Interviewer: The target is a zinc-binding protein from Methanosarcina: MPESKSSSSDGTVLIFPCAGATNLGQLSTRLGIEMENRGLGTFKCTSGIGSQRSDFLIAAARCDKIIAIDGCDFNCSMKMLRRAGFEADRHIILTRELGMKLNRELNVPDTLLSESIEKLADKL

The starting binder is a nanobody, numbered sequentially: EVQLVESGGGLVQAGGSLRLSCVASGITISNRFMAWYRQPPGNERDWVATITAVVILYADSVKGRFTVSRDNAKNTLYLQMNSLEPEDTATYYCWDRKTKIWGQGTLVTVSS

In silico complex, binder last:
């Protein structure tokens, strides 16, 4: 050992939602939580990256895969990661992936969450 | 086609120093997300340090004693290890995050 990454890794996957103040920004947080509940990764507070908390930076440095979920093309989650020196392995932009427009409906319906996780399954 | 080749390991007394090199081919290391790991004998691989375009991060056990740097002209990543302790005995590996490729490793033995 070590192993080639084409074989296997420690499997640590970190999920960084934008948590923005729109319907899809809030959905990004709900998706992060649901992905953790399903064992698809660990939901992380993206503002911990933005505020440069050392434990979050170390976690990002050690993980196998980083998933960034942004509600829209402004890319707040991805921008925070890049400013701290990280790239995401997967970048999900919810307006694009779901074909939805932004609005201020901050309470995400359970049905939208359920439909979104199924539509995004191959990308996660 | 992508290769990472570590060198510079060896036997050293506690308190001594070594500098490890990781020569890359097939990629350009400039601004690249790369890391050093180590595997103590009979144990799992441990993270040592990461370098990105912006930051360098260290495990608590090596902070203040180890320094990562790179020489872009030589396409080489370095790990300067000072104040070595017997607990630092391990095979040291460099790793490229984008390709997920590991080097073959270089053995460091720290005698008491």
């Amino acid at each position: 050992m070590p192993e080639s990454k084409s074989s296997s890794s420690d499997g640590t996957v970190l999920i960084f939602p934008c948590a923005g103040a729109t319907n899809l920004g809030q959905l990004s947080t709900r998706l992060g939580i649901e992905m953790e509940n399903r064992g698809l990764g660990t939901f992380k507070c993206t503002s911990g990256i933005g505020s440069q908390r050392s434990d979050f930076l170390i976690a990002a440095a050690r993980c196998d895969k980083i998933i960034a979920i942004d509600g829209c093309d402004f890319n707040c989650s991805m921008k925070m990661l890049r400013r701290a020196g990280f790239e995401a392995d997967r970048h999900i932009i919810l307006t694009r992936e779901l074909g939805m427009k932004l609005n201020r409906e901050l309470n995400v319906p359970d049905t939208l969450l359920s439909e979104s996780i199924e539509k995004l399954a191959d990308k996660l | 086609e992508v290769q990472l080749v570590e060198s510079g390991g060896g036997l050293v007394q506690a308190g001594g120093s070594l500098r490890l090199s990781c020569v890359a081919s097939g990629i350009t290391i400039s601004n690249r997300f790369m890391a050093w790991y180590r595997q103590p004998p009979g144990n799992e691989r441990d993270w040592v340090a990461t370098i990105t375009a912006v930051v360098i991060l260290y495990a608590d056990s090596v902070k203040g004693r180890f320094t990562v740097s790179r020489d872009n002209a030589k396409n080489t990543l370095y790990l300067q290890m000072n104040s070595l302790e017997p607990e630092d005995t391990a095979t040291y590996y460099c790793w490229d995050r984008k390709t997920k490729i590991w080097g073959q490793g270089t053995l460091v033995t720290v005698s008491s």

Designer: None of these binders has been made or tested, so every structure and binding effect is a prediction.

Interviewer: Is a design with A53S and V54A, in CDR2, likely to gain or lose affinity?

Designer: It is predicted to gain, and becomes the parent. Binder position 54 moves from target Gly85 to Ala84, Ser53 grazes Gly85, and binder Thr52 shifts its hydrogen bond from the Gly85 backbone to that of Ala84. Binder Leu57 also reaches target Ile58. The smaller alanine may let the loop settle, though either substitution could be responsible.

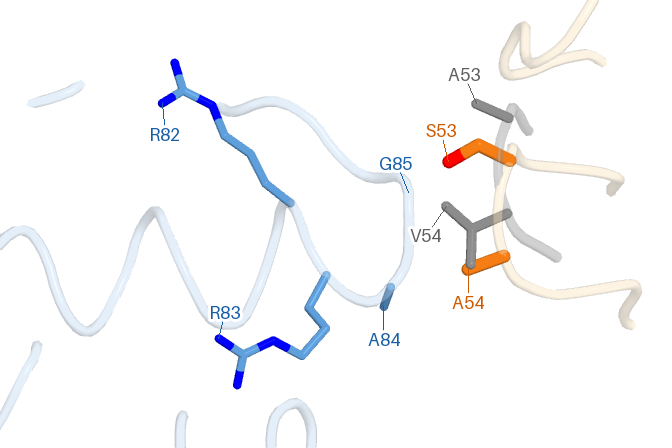
V54A and A53S near target Ala84 and Gly85, with old side chains gray, new ones orange and target residues blue. Here and below, any dashes link polar atoms that lie close in one sampled model; the text follows the consensus of the predictions, so the two can differ.

Interviewer: Are V55I, L57F and R97G a gain or a loss?

Designer: A large predicted loss, with no reliable pose. Glycine cannot supply the salt bridge from CDR3's Arg97 to target Asp89, or its side-chain reach to the backbone of Cys63 and Asp64. Phenylalanine might also crowd target Leu57 and Ile58.

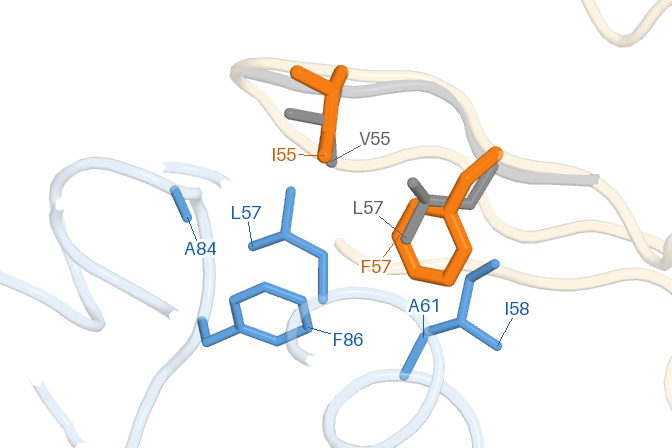
L57F and V55I, overlaid on the parent's pose, near target Leu57, Ile58 and Ala84.

Interviewer: Do A54P and W95R enhance affinity over the parent?

Designer: No, predicted affinity falls sharply, and the binding mode is uncertain. Proline constrains the loop beside target Ala84, while arginine puts a flexible charge where the binder's tryptophan ring rests on target Ser8. Either could hurt.

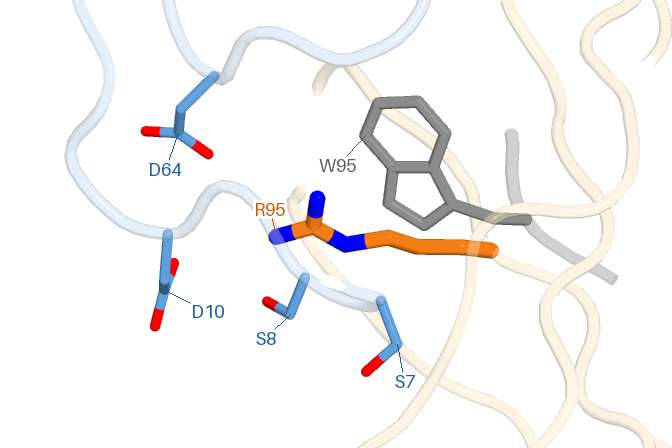
W95R near target Ser7, Ser8 and Asp10.

Interviewer: Would you expect T52L, A54D and Y58W to help engagement?

Designer: No, they should hinder it greatly; the model finds no convincing placement. Leucine lacks Thr52's hydroxyl, a natural partner for the target's Ala84 backbone, and aspartate brings charge to a nonpolar contact. Binder Tyr58 only brushes target Ile58, so its part is unclear.

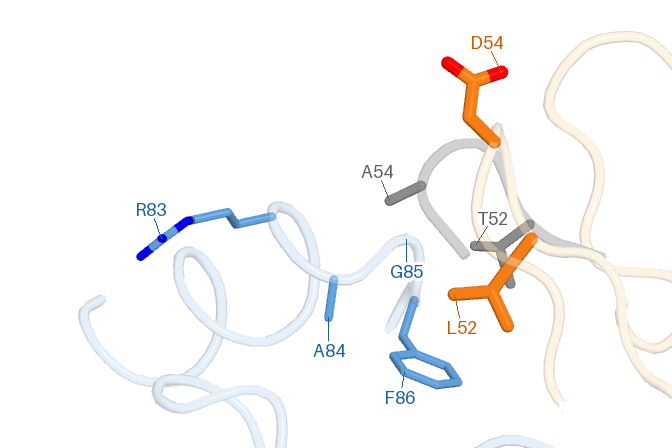
T52L and A54D near target Ala84, Gly85 and Phe86.

Interviewer: Would T50W, T52H and R97N disrupt binding?

Designer: Yes, severely in the prediction, leaving no dependable pose. Rings replace two compact CDR2 threonines that lie against target Ala61 and Gly85, perhaps overfilling the space. Asparagine is too short and neutral to copy Arg97's pairing with target Asp89.

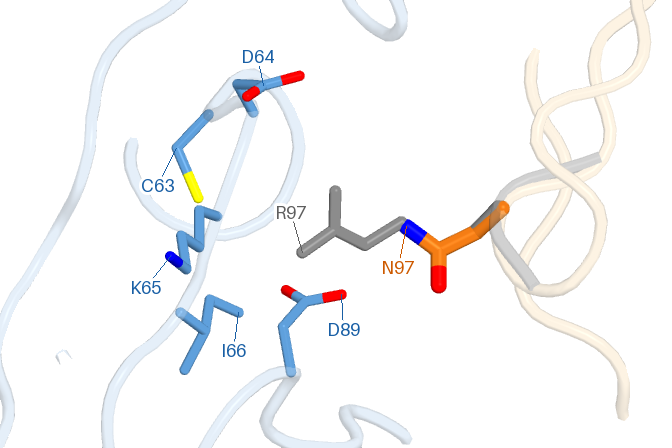
R97N, overlaid on the parent's pose, near target Cys63, Asp64 and Asp89.

Interviewer: Is a design with F33Y, T52P and R97K better, worse or the same?

Designer: Much worse, as computed, and its position is unresolved. Tyrosine adds a hydroxyl where CDR1's Phe33 meets target Ala61 and Phe86, and proline removes the hydroxyl at 52. Lysine keeps the charge at 97 but has fewer hydrogen-bond donors. Their effects cannot be separated.

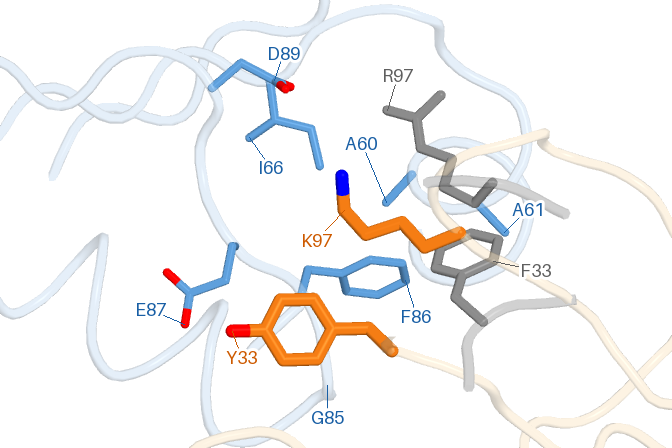
R97K and F33Y near target Ala61, Phe86 and Asp89.

Interviewer: Which way is affinity likely to move with F33T, S53A and V55Y?

Designer: Upward, by prediction, making this the parent. Thr33 trades the ring's packing for a hydrogen bond to the target's Gly85 backbone. Tyr55 lies against target Leu57 and Ala84, which valine only skimmed, while Ala53 has no lasting contact. Binder Thr52 reaches Phe86, and Arg97 loses its Asp89 salt bridge but gains bonds to the backbone of Ala60 and Ala61. Removing the ring at 33 may make room for that.

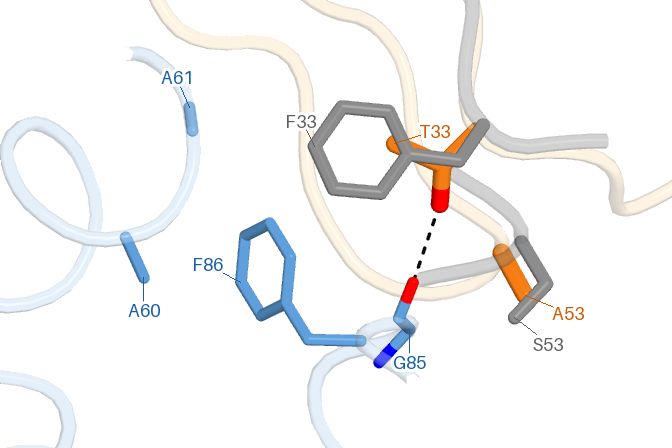
F33T and S53A near target Ala60, Ala61, Gly85 and Phe86.

Interviewer: Do T33P, Y55N and I56L amount to a gain or a loss?

Designer: Seemingly a gain in the model, and this becomes the parent. Asn55 exchanges tyrosine's packing for a hydrogen bond to the target's Ala84 backbone, which suits a short amide. Pro33 gives up its predecessor's bond and lightly touches target Gly85 and Phe86. Position 56 stays out of steady contact. The new bond may help, but it is not isolated.

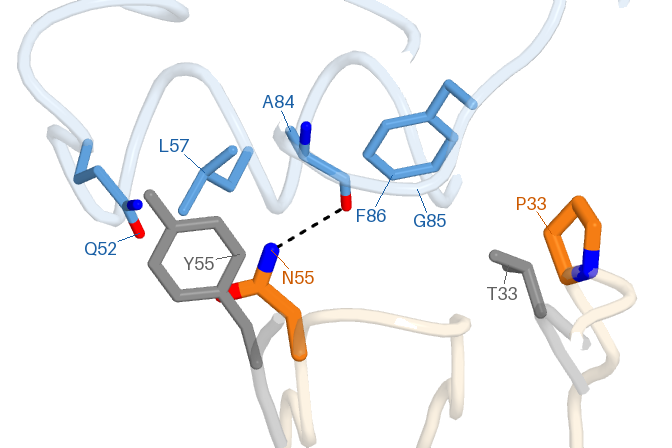
Y55N and T33P near target Leu57, Ala84, Gly85 and Phe86.

Interviewer: Is affinity enhanced by N55M and K100N?

Designer: No, it is predicted to be greatly diminished. Met55 rests on target Leu57 and Ala84 but loses the backbone bond. In CDR3, Lys100 bonds to the target's Asp64 backbone and pairs with Asp89; Asn100 does neither. Since tyrosine at 55 does well with similar packing, I suspect the missing lysine matters.

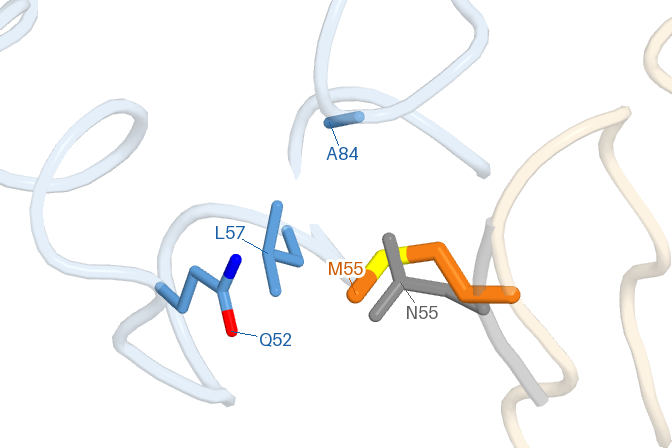
N55M near target Gln52, Leu57 and Ala84.

Interviewer: Should N55K and L57I help the binder engage?

Designer: No, they are expected to hinder it badly. Lys55 leaves the target's Ala84 backbone to bond with Gln52 and lean on Leu57. Binder Ile57 keeps leucine's partners, and framework Asp46 even gains a salt bridge to target Arg62. Losing the Ala84 bond may count, but the contacts do not explain so large a drop.

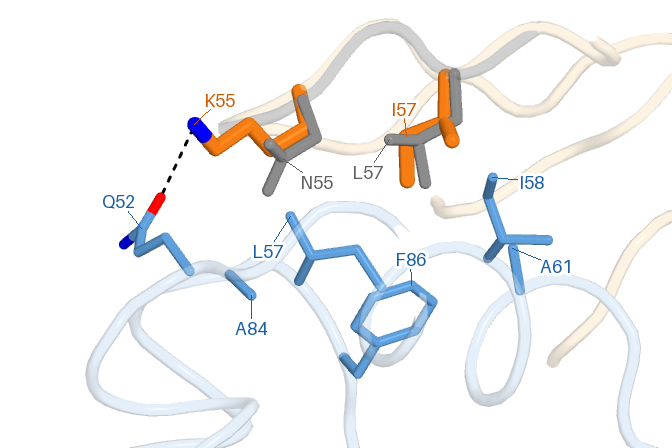
L57I and N55K near target Gln52, Leu57, Ile58 and Ala84.

Interviewer: Do T52L, A54I and R97K disrupt binding?

Designer: Yes, the modelled disruption is large. Binder Leu52 and Asn55 both lack their former bonds to the target's Ala84 backbone, and Ile54 leaves Ala84 to graze Gln52. Lys97 still bonds to the backbone of target Ala60, Ala61 and Cys63, but loses the Ile66 contact and the Asp89 salt bridge that the parent's arginine makes. Positive charge alone seems insufficient.

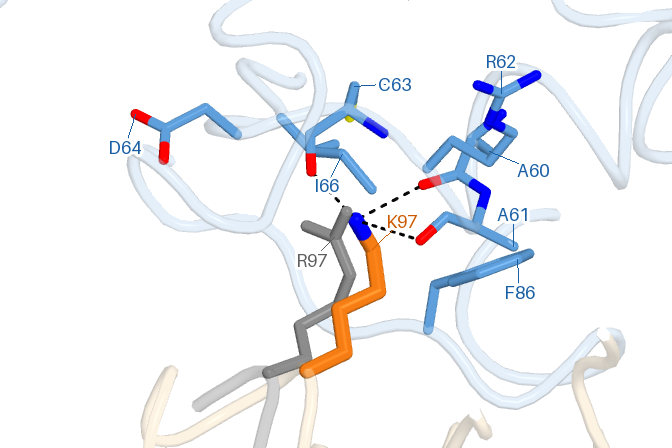
R97K near target Ala60, Ala61, Cys63 and Ile66.

Interviewer: How does a design with N55P, Y58G and R97H compare with the parent?

Designer: It is predicted to be far worse, with no trustworthy pose. Proline lacks the amide side chain suited to target Ala84, and glycine may loosen CDR2. Histidine, short and mostly neutral, is unlikely to span the target's Ala60 backbone and Asp89 as arginine does.

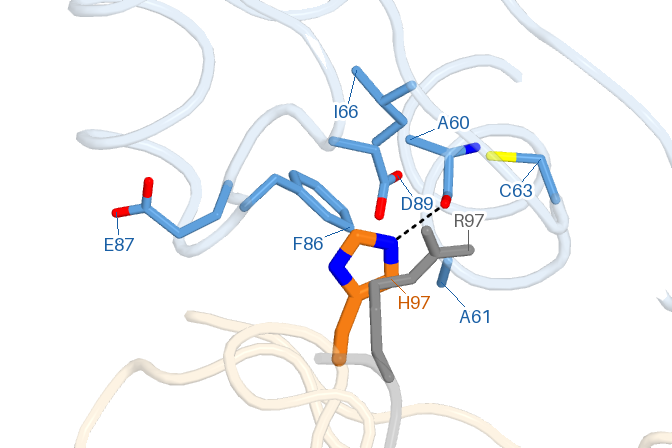
R97H near target Ala60, Ala61, Cys63 and Asp89.

Interviewer: Are P33H, N55I and L57F likely to raise or lower affinity?

Designer: They likely lower it steeply; the model cannot place the binder securely. Isoleucine has no polar group for the target's Ala84 backbone, and the new rings might fit poorly, histidine beside target Gly85 and Phe86, phenylalanine beside Leu57 and Ile58.

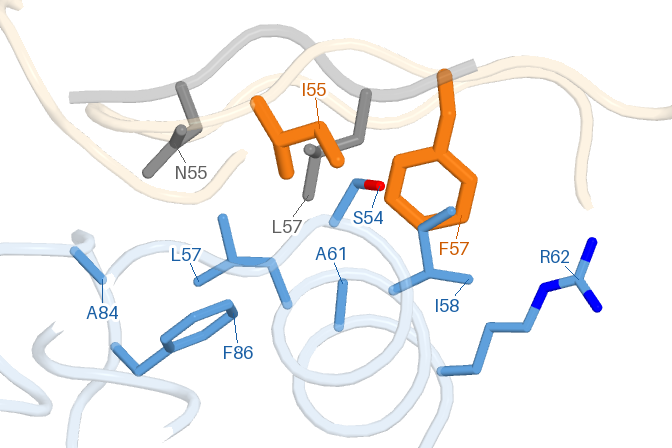
L57F and N55I near target Leu57, Ile58 and Ala84.

Interviewer: Gain or loss for A54W and W95V?

Designer: A heavy predicted loss, without a settled pose. Tryptophan is far bulkier than the binder alanine tucked against target Ala84, while valine removes the broad surface that meets target Ser8. Crowding at one site and a gap at the other are both plausible.

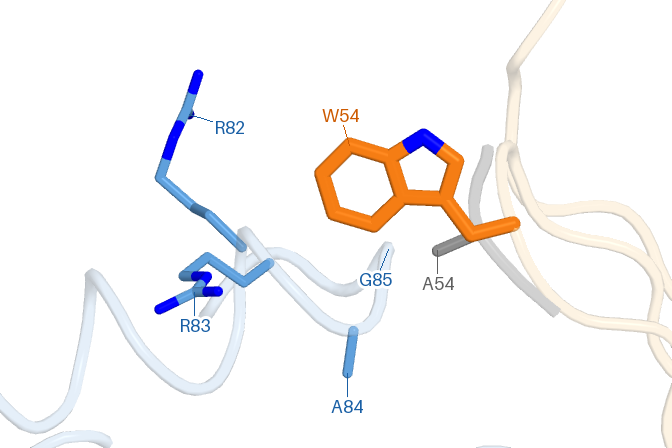
A54W near target Arg83, Ala84 and Gly85.

Interviewer: Does a design with P33D and N55E show enhanced affinity?

Designer: No, computed affinity is much diminished, and no clear pose emerges. Both substitutions put negative charge near the target's Ala84 to Phe86 stretch. Carboxylates cannot donate hydrogen bonds to backbone carbonyls, and may be costly to bury there.

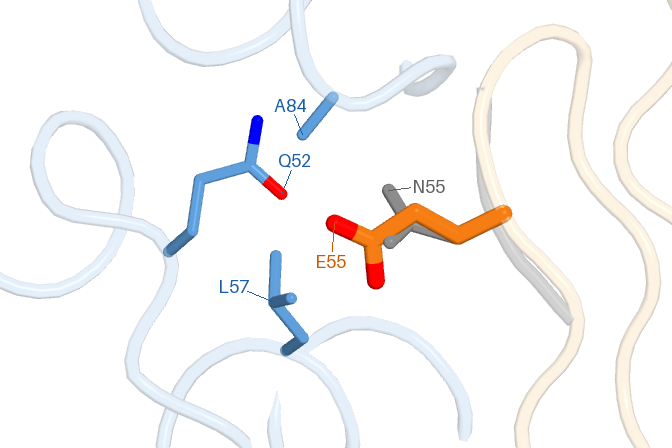
N55E, overlaid on the parent's pose, near target Gln52, Leu57 and Ala84.

Interviewer: Would you expect T52V and Y58M to help?

Designer: No, they should hinder engagement. Valine matches threonine's shape and still meets target Gly85 and Phe86, but the Ala84 bond goes. The pose shifts, with binder Ala54 and Asn55 also leaving Ala84, and Met58 loses tyrosine's faint touch on target Ile58. This suggests the hydroxyl at 52 helps position the loop.

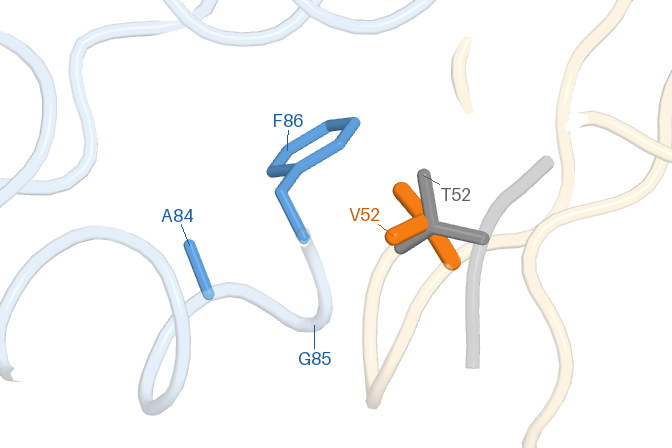
T52V near target Ala84, Gly85 and Phe86.

Interviewer: Would T50L and A53N disturb binding?

Designer: Yes, strongly, according to the prediction. Binder Leu50 keeps target Ala61 and adds Phe86, while Asn53 skims Arg82 and Gly85. The pose moves, so the extra bulk may displace the binder, though the added contacts do not themselves explain the loss.

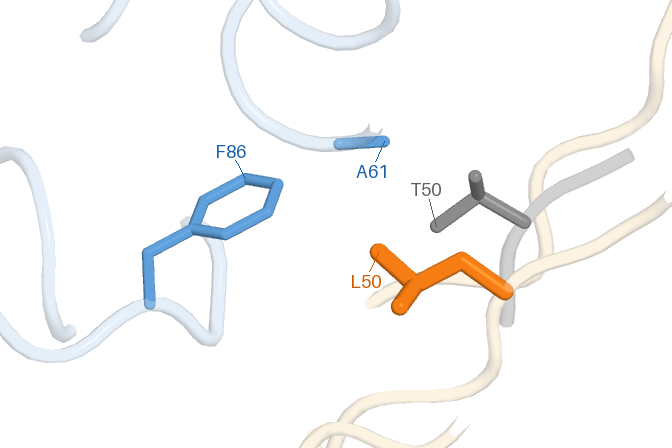
T50L near target Ala61 and Phe86.

Interviewer: Are T52S, R97Y and K100H better, worse or the same?

Designer: Far worse in the model, with the placement left in doubt. Serine keeps the hydroxyl but drops a methyl near target Gly85 and Phe86. The CDR3 substitutions remove both positive side chains that pair with target Asp89, plausibly the greater cost.

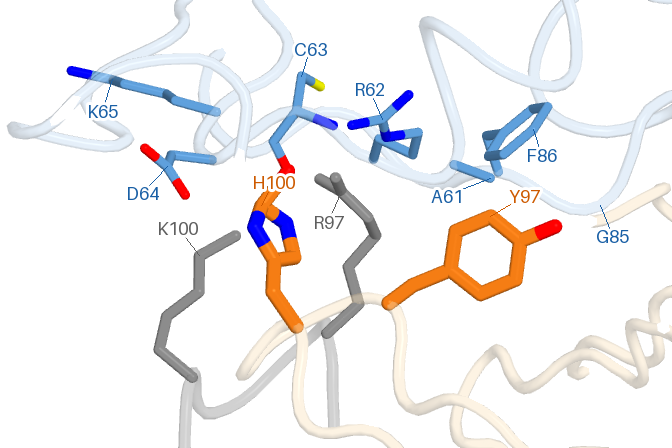
R97Y and K100H near target Ala61, Cys63 and Asp64.

Interviewer: Which design is best overall?

Designer: The one carrying F33P, V54A, V55N and I56L, predicted to bind far better than the start, with a confidently modelled interface: EVQLVESGGGLVQAGGSLRLSCVASGITISNRPMAWYRQPPGNERDWVATITAANLLYADSVKGRFTVSRDNAKNTLYLQMNSLEPEDTATYYCWDRKTKIWGQGTLVTVSS

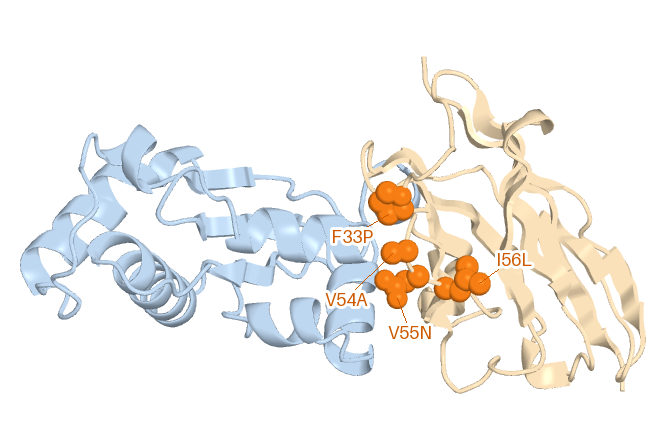
The final complex, with the target pale blue, the binder pale orange and side chains that differ from the start as orange spheres.

Interviewer: What does this target want from a binder?

Designer: The predictions favor hydrogen bonds to its backbone in two places. At target Ala84, that means the short polar binder residues Thr52 and Asn55, with a small Ala54 alongside. Across target Ala60 to Asp64, it means the long, positive Arg97 and Lys100, which also pair with Asp89.

Around these, they favor a compact proline or threonine at binder position 33 and a small Thr50 against target Ala61. Binder Leu57 covers target Leu57 and Ile58, framework Trp47 meets Ile58 and Arg62, and Tyr37, Trp95 and Trp102 hold the target's Ser7 to Ser9.

They disfavor extra bulk at binder positions 50, 52 and 54, acidic side chains near target Ala84 and Gly85, and replacing Thr52, Arg97 or Lys100, even with similar residues. Every design combines substitutions, so each of these preferences is an inference.